Mutating a minibinder against rat T-cell ecto-ADP-ribosyltransferase 2

The target, rat T-cell ecto-ADP-ribosyltransferase 2: LTGPLMLDTAPNAFDDQYEGCVNKMEEKAPLLLQEDFNMNAKLKVAWEEAKKRWNNIKPSRSYPKGFNDFHGTALVAYTGSIAVDFNRAVREFKENPGQFHYKAFHYYLTRALQLLSNGDCHSVYRGTKTRFHYTGAGSVRFGQFTSSSLSKKVAQSQEFFSDHGTLFIIKTCLGVYIKEFSFRPDQEEVLIPGYEVYQKVRTQGYNEIFLDSPKRKKSNYNCLYS

The starting binder, 90 residues long: MRPKTAEELRREIKQAENVFARVDRMFEVVDEEIRAIYDSPDPGSSEGRRRAAALRALEALLIKMAEDNSHQRMALKQQLREAEAREAAQ

Folding the sequences together gives this model.
Amino acid sequence: LTGPLMLDTAPNAFDDQYEGCVNKMEEKAPLLLQEDFNMNAKLKVAWEEAKKRWNNIKPSRSYPKGFNDFHGTALVAYTGSIAVDFNRAVREFKENPGQFHYKAFHYYLTRALQLLSNGDCHSVYRGTKTRFHYTGAGSVRFGQFTSSSLSKKVAQSQEFFSDHGTLFIIKTCLGVYIKEFSFRPDQEEVLIPGYEVYQKVRTQGYNEIFLDSPKRKKSNYNCLYS
Amino acid sequence: MRPKTAEELRREIKQAENVFARVDRMFEVVDEEIRAIYDSPDPGSSEGRRRAAALRALEALLIKMAEDNSHQRMALKQQLREAEAREAAQ
Repeated sequence: LTGPLMLDTAPNAFDDQYEGCVNKMEEKAPLLLQEDFNMNAKLKVAWEEAKKRWNNIKPSRSYPKGFNDFHGTALVAYTGSIAVDFNRAVREFKENPGQFHYKAFHYYLTRALQLLSNGDCHSVYRGTKTRFHYTGAGSVRFGQFTSSSLSKKVAQSQEFFSDHGTLFIIKTCLGVYIKEFSFRPDQEEVLIPGYEVYQKVRTQGYNEIFLDSPKRKKSNYNCLYS
Repeated sequence: MRPKTAEELRREIKQAENVFARVDRMFEVVDEEIRAIYDSPDPGSSEGRRRAAALRALEALLIKMAEDNSHQRMALKQQLREAEAREAAQ
């Protein structure tokens, strides 16, 4: 709440990559989404607002094979009001898995990034208001989906960053530029899946952390709700 | 001014990707040198501090180059999608 946060491997996070179960999940996720809505009114409201925006932006371009309205709606919803609650639930999943009411949302968001990914790598920035510490040992990952910006100026703005926080400079190869989906396109957002692992971490000065050597690694969960 | 073709844009994207790879390789070298100073027996020596400061200044330039390159690649990819749509309609 007020102390420094530890940058580690996020071992409690729901990090499912749906390897081998996309077909099953596409069949099952509409039912799971309804179940999520029954237990999670905030998600239902956020989803319906995002669906309206998605329908307005959808005609402006083409999308990869397999990308549908659920994937688009999930991306838009993440850029709205639900992200904070969702990311907390993802990060804390192992502590209380029976209270995870984002099953379909997590699937659709993960799949959306996979479908939009083109293997392109970027240097991106993330500002925080709370200081992060790295113990100096080993790889790290965020565990939760992580917003970043192509623009250092955006990441250092008072909305995201403070003198008591951290500026992350991140090389991401799994992150996806999602400006077109965002309620706030001026943020030039690159959304990073929480399972991207950074094998090289360097602290610099008091408030900068460089994350480099990004890799896709095996997750702790695979196809749990398939 | 005529719009670029999809083929021209693919070429420009490839050129921009090659530049990014070069900037990234230079960043890796600079990062390794900074780490070597921090891991040395006396990382706070005046010589170590002076070398680290010079390397951090170079690193800041490389990061700015990578940022500009990413903006360029995103703009080119948007133009490519538009060019592909125009050419598919023909």

Two binder helices lay across the target's strands and loops. Target residues Asp120, His122 and Tyr177 marked one end of the site, Tyr125 and Phe210 the middle, and the positively charged Lys200 and Arg202 the other end. All structures and binding effects here were predicted by computation, not measured in a laboratory.

Each variant was built on and compared with the best design so far, called the reference. Mutations are always in the binder, and residues numbered above 90 always belong to the target.

The first variant, Met74His, replaced a second-helix methionine resting against target His122 and Tyr177. Predicted binding was weaker. The histidine kept Tyr177 and hydrogen-bonded to Glu180 but lost His122, suggesting that the new polar bond did not repay the lost packing.

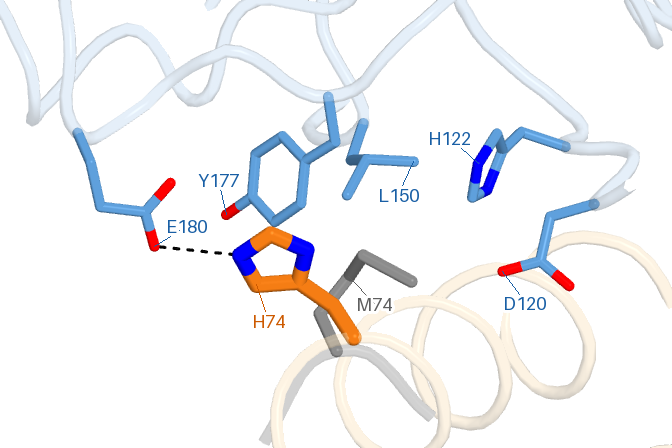
Met74His near target His122, Tyr177 and Glu180, with the old side chain gray, the new one orange and target residues blue. Only one of the repeated predictions is pictured each time, with dashes for its possible hydrogen bonds; the description keeps to bonds found in a majority of the models.

Glu17Arg changed a first-helix glutamate that sat near another negative charge, target Asp120. The variant scored above the starting design and became the reference. Arg17 formed a salt bridge with Asp120, so turning repulsion into attraction was the likely cause.

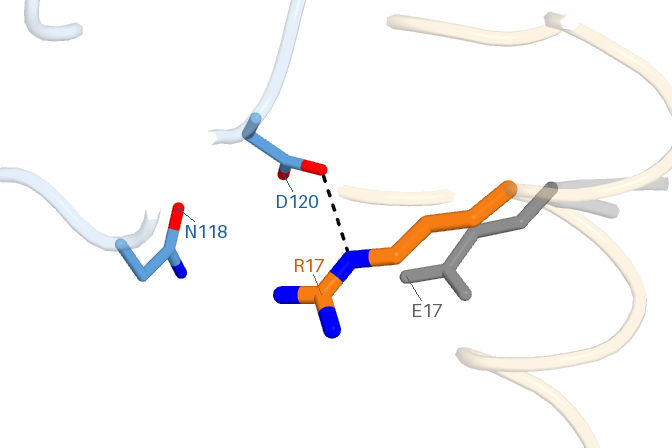
Glu17Arg with target Asn118 and Asp120.

Glu28Asp + Asp31Asn + Arg35Asn altered the first helix. Glu28 had grazed target Lys171, Asp31 had formed salt bridges with Lys200 and Arg202, and Arg35 had lain against Arg202 while bonding to the Val201 backbone. The predicted effect was negative. Asn31 made only a hydrogen bond to Arg202, which Asn35 hardly reached. The lost contacts may have outweighed any relief from separating two arginines.

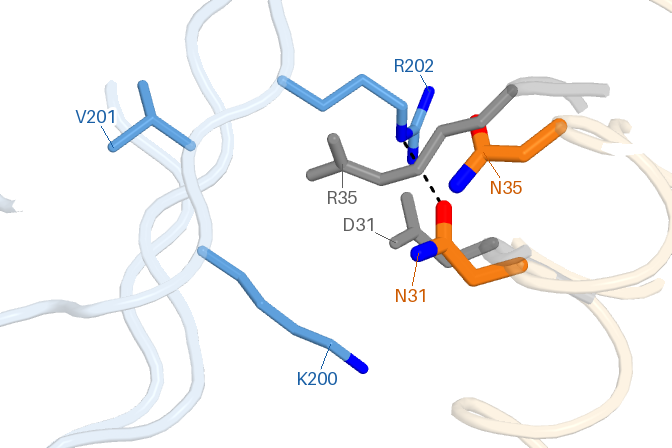
Asp31Asn + Arg35Asn with target Lys200, Val201 and Arg202.

Phe27Leu + Asp31Asn + Arg35Asn combined the same asparagines with removal of a ring that touched target Phe210. This variant was inferior by the score. Leu27 found no lasting partner and the salt bridges at 31 vanished again, a plausible cost shared with the previous variant.

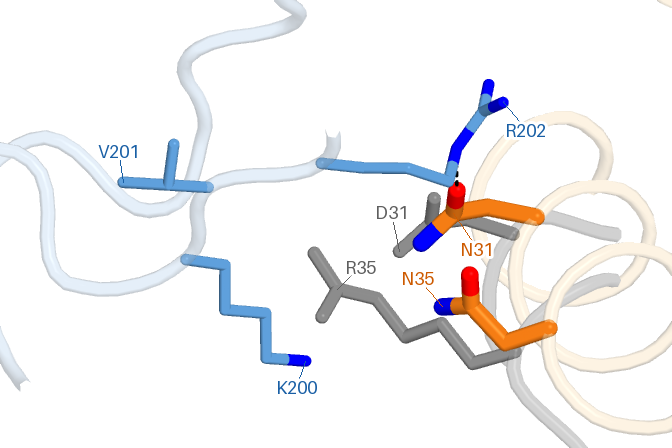
Asp31Asn + Arg35Asn beside target Lys200, Val201 and Arg202.

Asp24Tyr + Ile34Asp + Arg35Trp replaced an aspartate paired with target Lys171 and two residues leaning on Arg202. Predicted binding was far weaker. The binder could not be placed reliably, so no contacts explain the result, though losing a salt bridge while adding two bulky rings may have contributed.

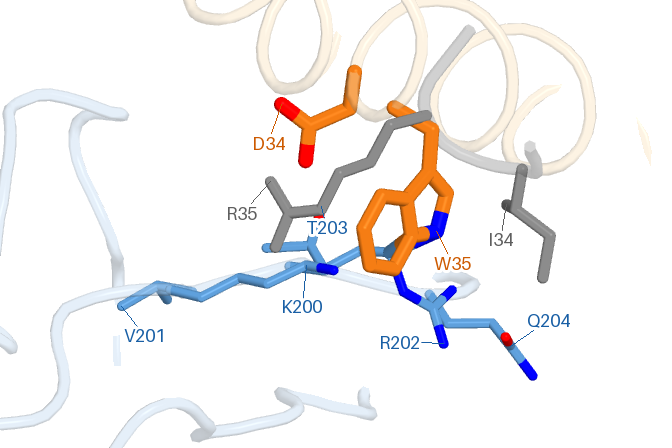
Ile34Asp + Arg35Trp with target Lys200 through Gln204.

In Phe20Leu + Glu59Ile + Met74Leu, the old Phe20 had covered target Cys121 and His122, Glu59 had paired with Arg202 and touched Phe210, and Met74 had met His122 and Tyr177. The set was predicted to be harmful. Leu74 kept both partners and added Leu150, but Leu20 and Ile59 made only glancing contact, making them the likelier culprits.

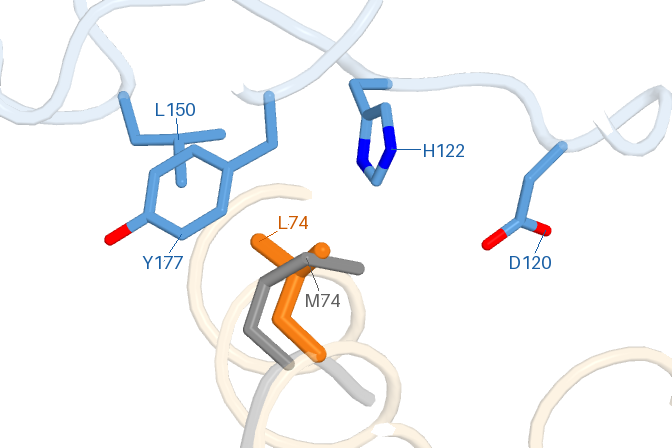
Met74Leu with target His122, Leu150 and Tyr177.

Tyr38His + Met74Ile + Lys77Tyr changed that methionine along with a tyrosine hydrogen-bonded to target Gln204 and a lysine paired with Asp120. It scored below the reference. Ile74 preserved the methionine's partners, His38 lost touch, and Tyr77 lay against Asn118 and Asp120. The two missing polar interactions may account for the drop.

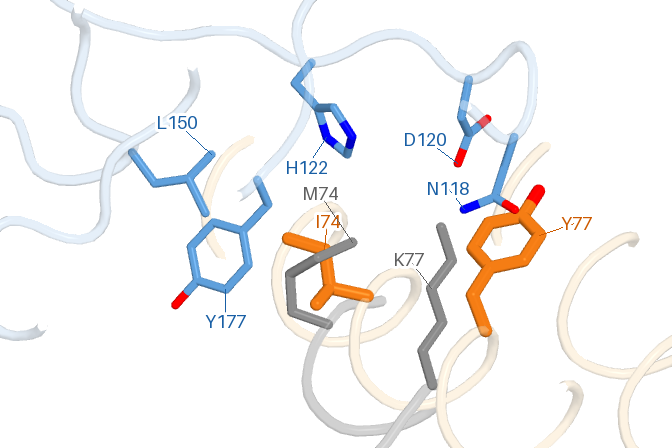
Met74Ile + Lys77Tyr with target Asn118, Asp120, His122 and Tyr177.

Glu28Asp + Ile63Gln + Met74His revisited positions 28 and 74 and replaced an isoleucine nestled among target Tyr125, Ile169 and Phe210. Predicted binding was slightly stronger, and all three mutations joined Arg17 in the reference. The binder shifted, with Gln63 against Tyr125 and Lys152, His74 touching Tyr177 and bonding to Glu180, and Asp28 near the like-charged Asp212. Since Met74His alone had scored lower, its value probably depended on its surroundings.

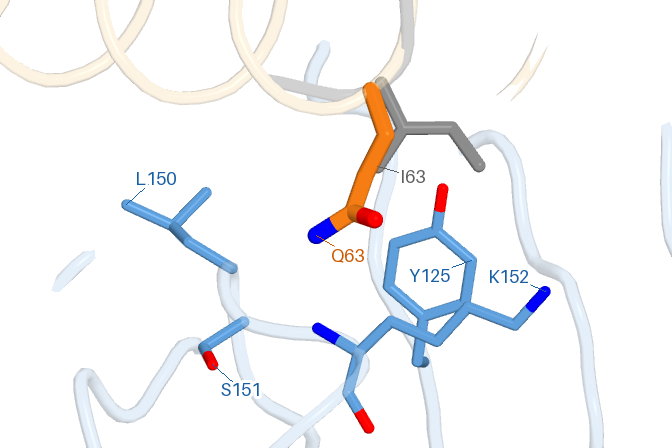
Ile63Gln with target Tyr125 and Lys152, the old binder overlaid on the new pose.

Asp31Asn + Arg35Asn + Ala85Arg came next. In this reference, Asp31 paired with target Arg202 and touched Phe210, Arg35 lay against Arg202, and Ala85 had no regular partner. The predicted effect was slightly positive, and all three were carried forward. Asn31 hydrogen-bonded to Arg202 and Gln204, Asn35 skimmed both, and Arg85 brushed target Ser62. The asparagines perhaps cost less now because the Lys200 and Val201 interactions were already gone.

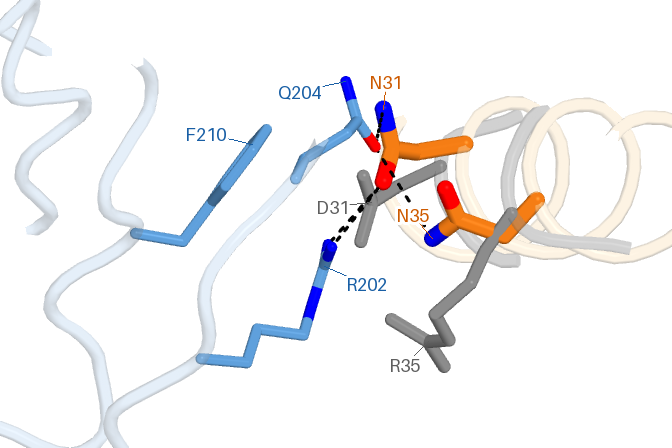
Asp31Asn + Arg35Asn with target Arg202, Gln204 and Phe210.

Val19Ala + Ala36Glu + Ser70Ala changed two residues without lasting target contacts and a serine that bonded to His122 and touched Leu150. The score was about level, and the reference stayed. Ala70 kept Leu150, suggesting that the serine's hydrogen bond was dispensable.

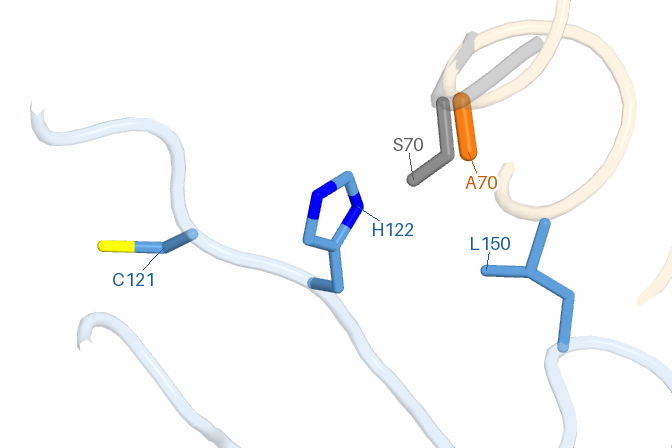
Ser70Ala with target Cys121, His122 and Leu150.

Phe27Leu, now alone, removed the ring lying on target Phe210. It was predicted to be harmless but was not adopted. Leu27 made no persistent contact, so that aromatic pairing apparently contributed little in this reference.

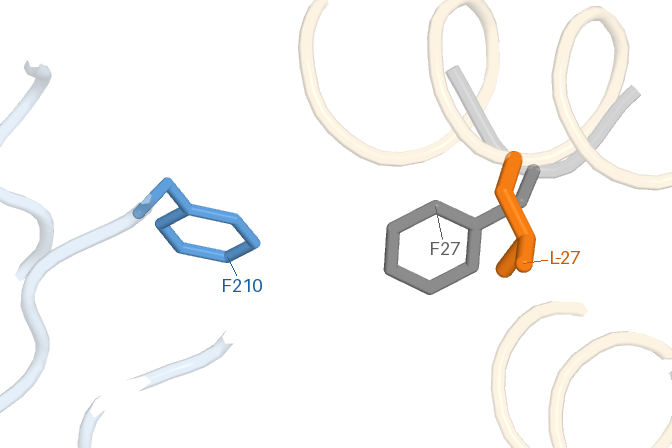
Phe27Leu with target Phe210.

In Arg17Lys + His74Val + Glu82Thr, the old Arg17 had held target Asp120 and the Asn118 backbone, His74 had engaged Tyr177 and Glu180, and Glu82 had grazed target Ser62. Predicted binding was weaker. The binder moved, Lys17 scarcely reached the arginine's partners, Val74 traded Glu180 for Leu150, and Thr82 sat free. Lysine's shorter reach and valine's inability to hydrogen-bond through its side chain could both have mattered.

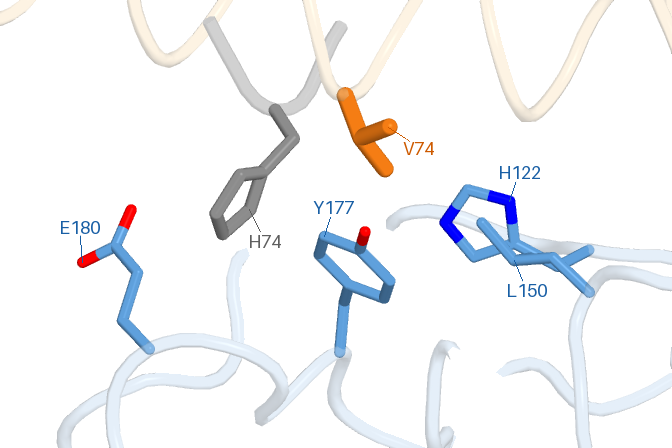
His74Val with target Leu150, Tyr177 and Glu180.

Arg73Lys + Lys77Arg + Gln78His altered the second helix. Arg73 had held target Asp120 and the Cys121 backbone, Lys77 had contacted Asn118 and the Leu116 backbone, and Gln78 had skimmed target Arg61 and Ser62. The predicted effect was neutral, leaving the reference in place. Lys73 kept the backbone bond, and His78 met target Arg61. The Asp120 salt bridge passed from position 73 to Arg77, which may have balanced the exchange.

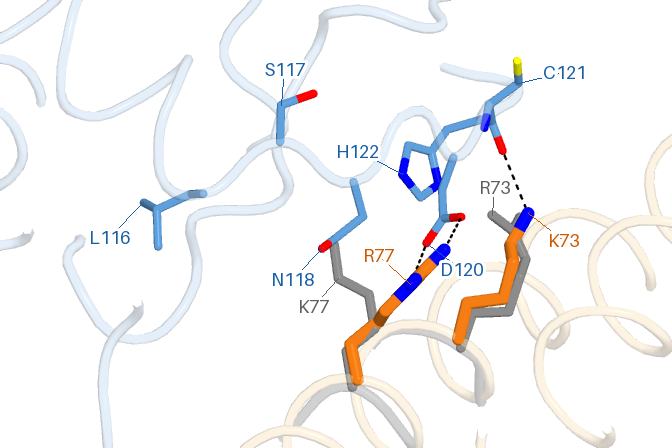
Arg73Lys + Lys77Arg with target Leu116, Asn118, Asp120 and Cys121.

Arg17Asp + His71Met + Gln78Asp replaced an arginine paired with target Asp120, the lightly engaged Gln78, and a histidine that touched Leu150 and hydrogen-bonded to Tyr177 and Glu188. It scored far below the reference. No dependable binding arrangement emerged, so renewed repulsion from Asp120 and the loss of His71's bonds are only possible explanations.

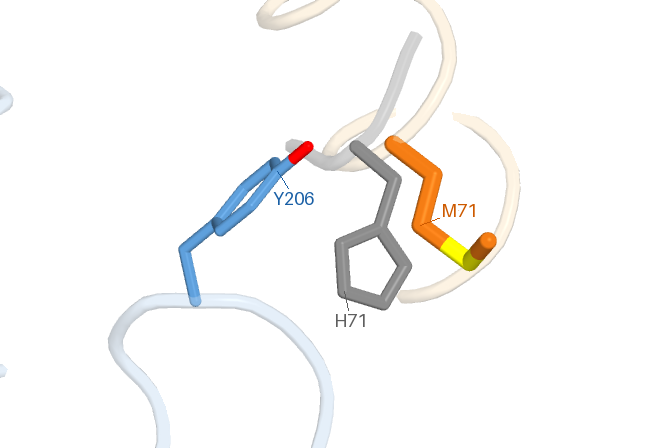
His71Met with target Tyr206, the old binder overlaid on the new pose.

Gly48Ala + Ser70Phe + His74Met changed a glycine with no stable target contact, the serine beside His122 and Leu150, and the histidine bonded to Glu180. The predicted effect was strongly negative, and the binder's position became uncertain. Methionine had fitted at 74 earlier and alanine at 70, so crowding by the large Phe70 is a reasonable but unproven guess.

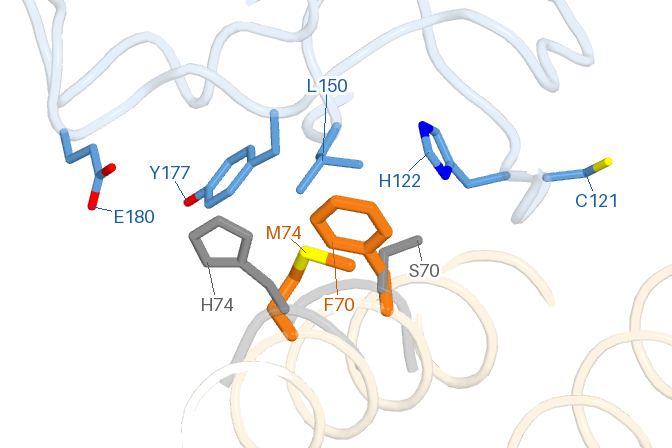
Ser70Phe + His74Met with target His122, Leu150, Tyr177 and Glu180.

Asn35Tyr + His74Trp + Arg85Val replaced the same histidine, an asparagine skimming target Arg202 and Gln204, and an arginine brushing target Ser62. Predicted binding was essentially unchanged, and the reference was kept. Tyr35 settled against Arg202, and Trp74 against target Arg61 and Tyr177. Broader packing may have offset the lost Glu180 bond.

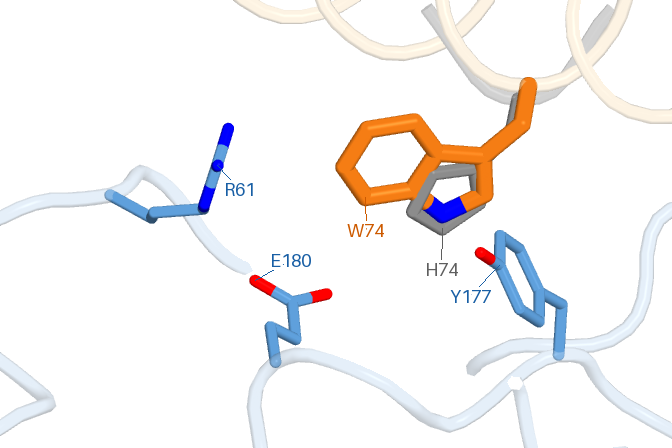
His74Trp with target Arg61, Tyr177 and Glu180.

Asn35Tyr + Arg73Phe + His74Asp repeated the mutation near target Arg202 while replacing the arginine holding Asp120 and Cys121 and the histidine facing Glu180. It was far inferior by the score, with no trustworthy placement to inspect. Removing a positive charge and adding a negative one near two target acids was a likely cause.

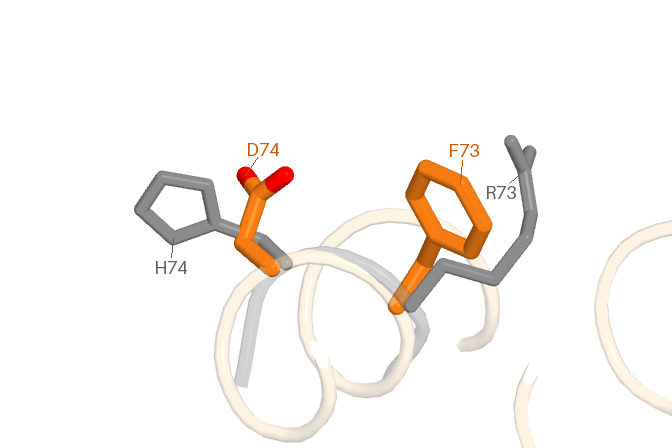
Arg73Phe + His74Asp, the old binder overlaid on the new pose.

The best design overall carried Glu17Arg + Glu28Asp + Asp31Asn + Arg35Asn + Ile63Gln + Met74His + Ala85Arg. It scored far above the start, and its interface was predicted with confidence.

Its sequence: MRPKTAEELRREIKQARNVFARVDRMFDVVNEEINAIYDSPDPGSSEGRRRAAALRALEALLQKMAEDNSHQRHALKQQLREAERREAAQ

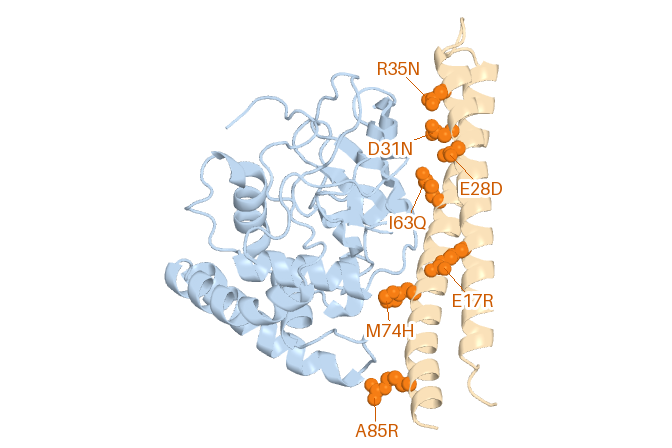
The final complex, with the target pale blue, the binder pale orange and side chains that differ from the start as orange spheres.

The predictions most clearly favored positive charge around target Asp120. Arginine at binder position 17 was the only mutation to raise the score alone, and positions 73 and 77 tolerated swapping arginine and lysine. Nearby, the best design packed Phe20 against Cys121 and His122, kept a small residue at 70, and used His71 and His74 to hydrogen-bond to Glu188 and Glu180. Support for these choices came from contacts and combined mutations, and the preference at 74 appeared to depend on context.

Across the target's strands, the favored binder paired Asp24 with Lys171, placed Gln63 on Tyr125, and offered Arg202 a polar partner at 31: aspartate in the original pose, asparagine after the shift. The ring at 27 appeared optional. The predictions argued against an acid at 17 and, less directly, against an acid at 74, a bulky ring at 70, and hydrophobic replacements for Asp24, His71 or Arg73.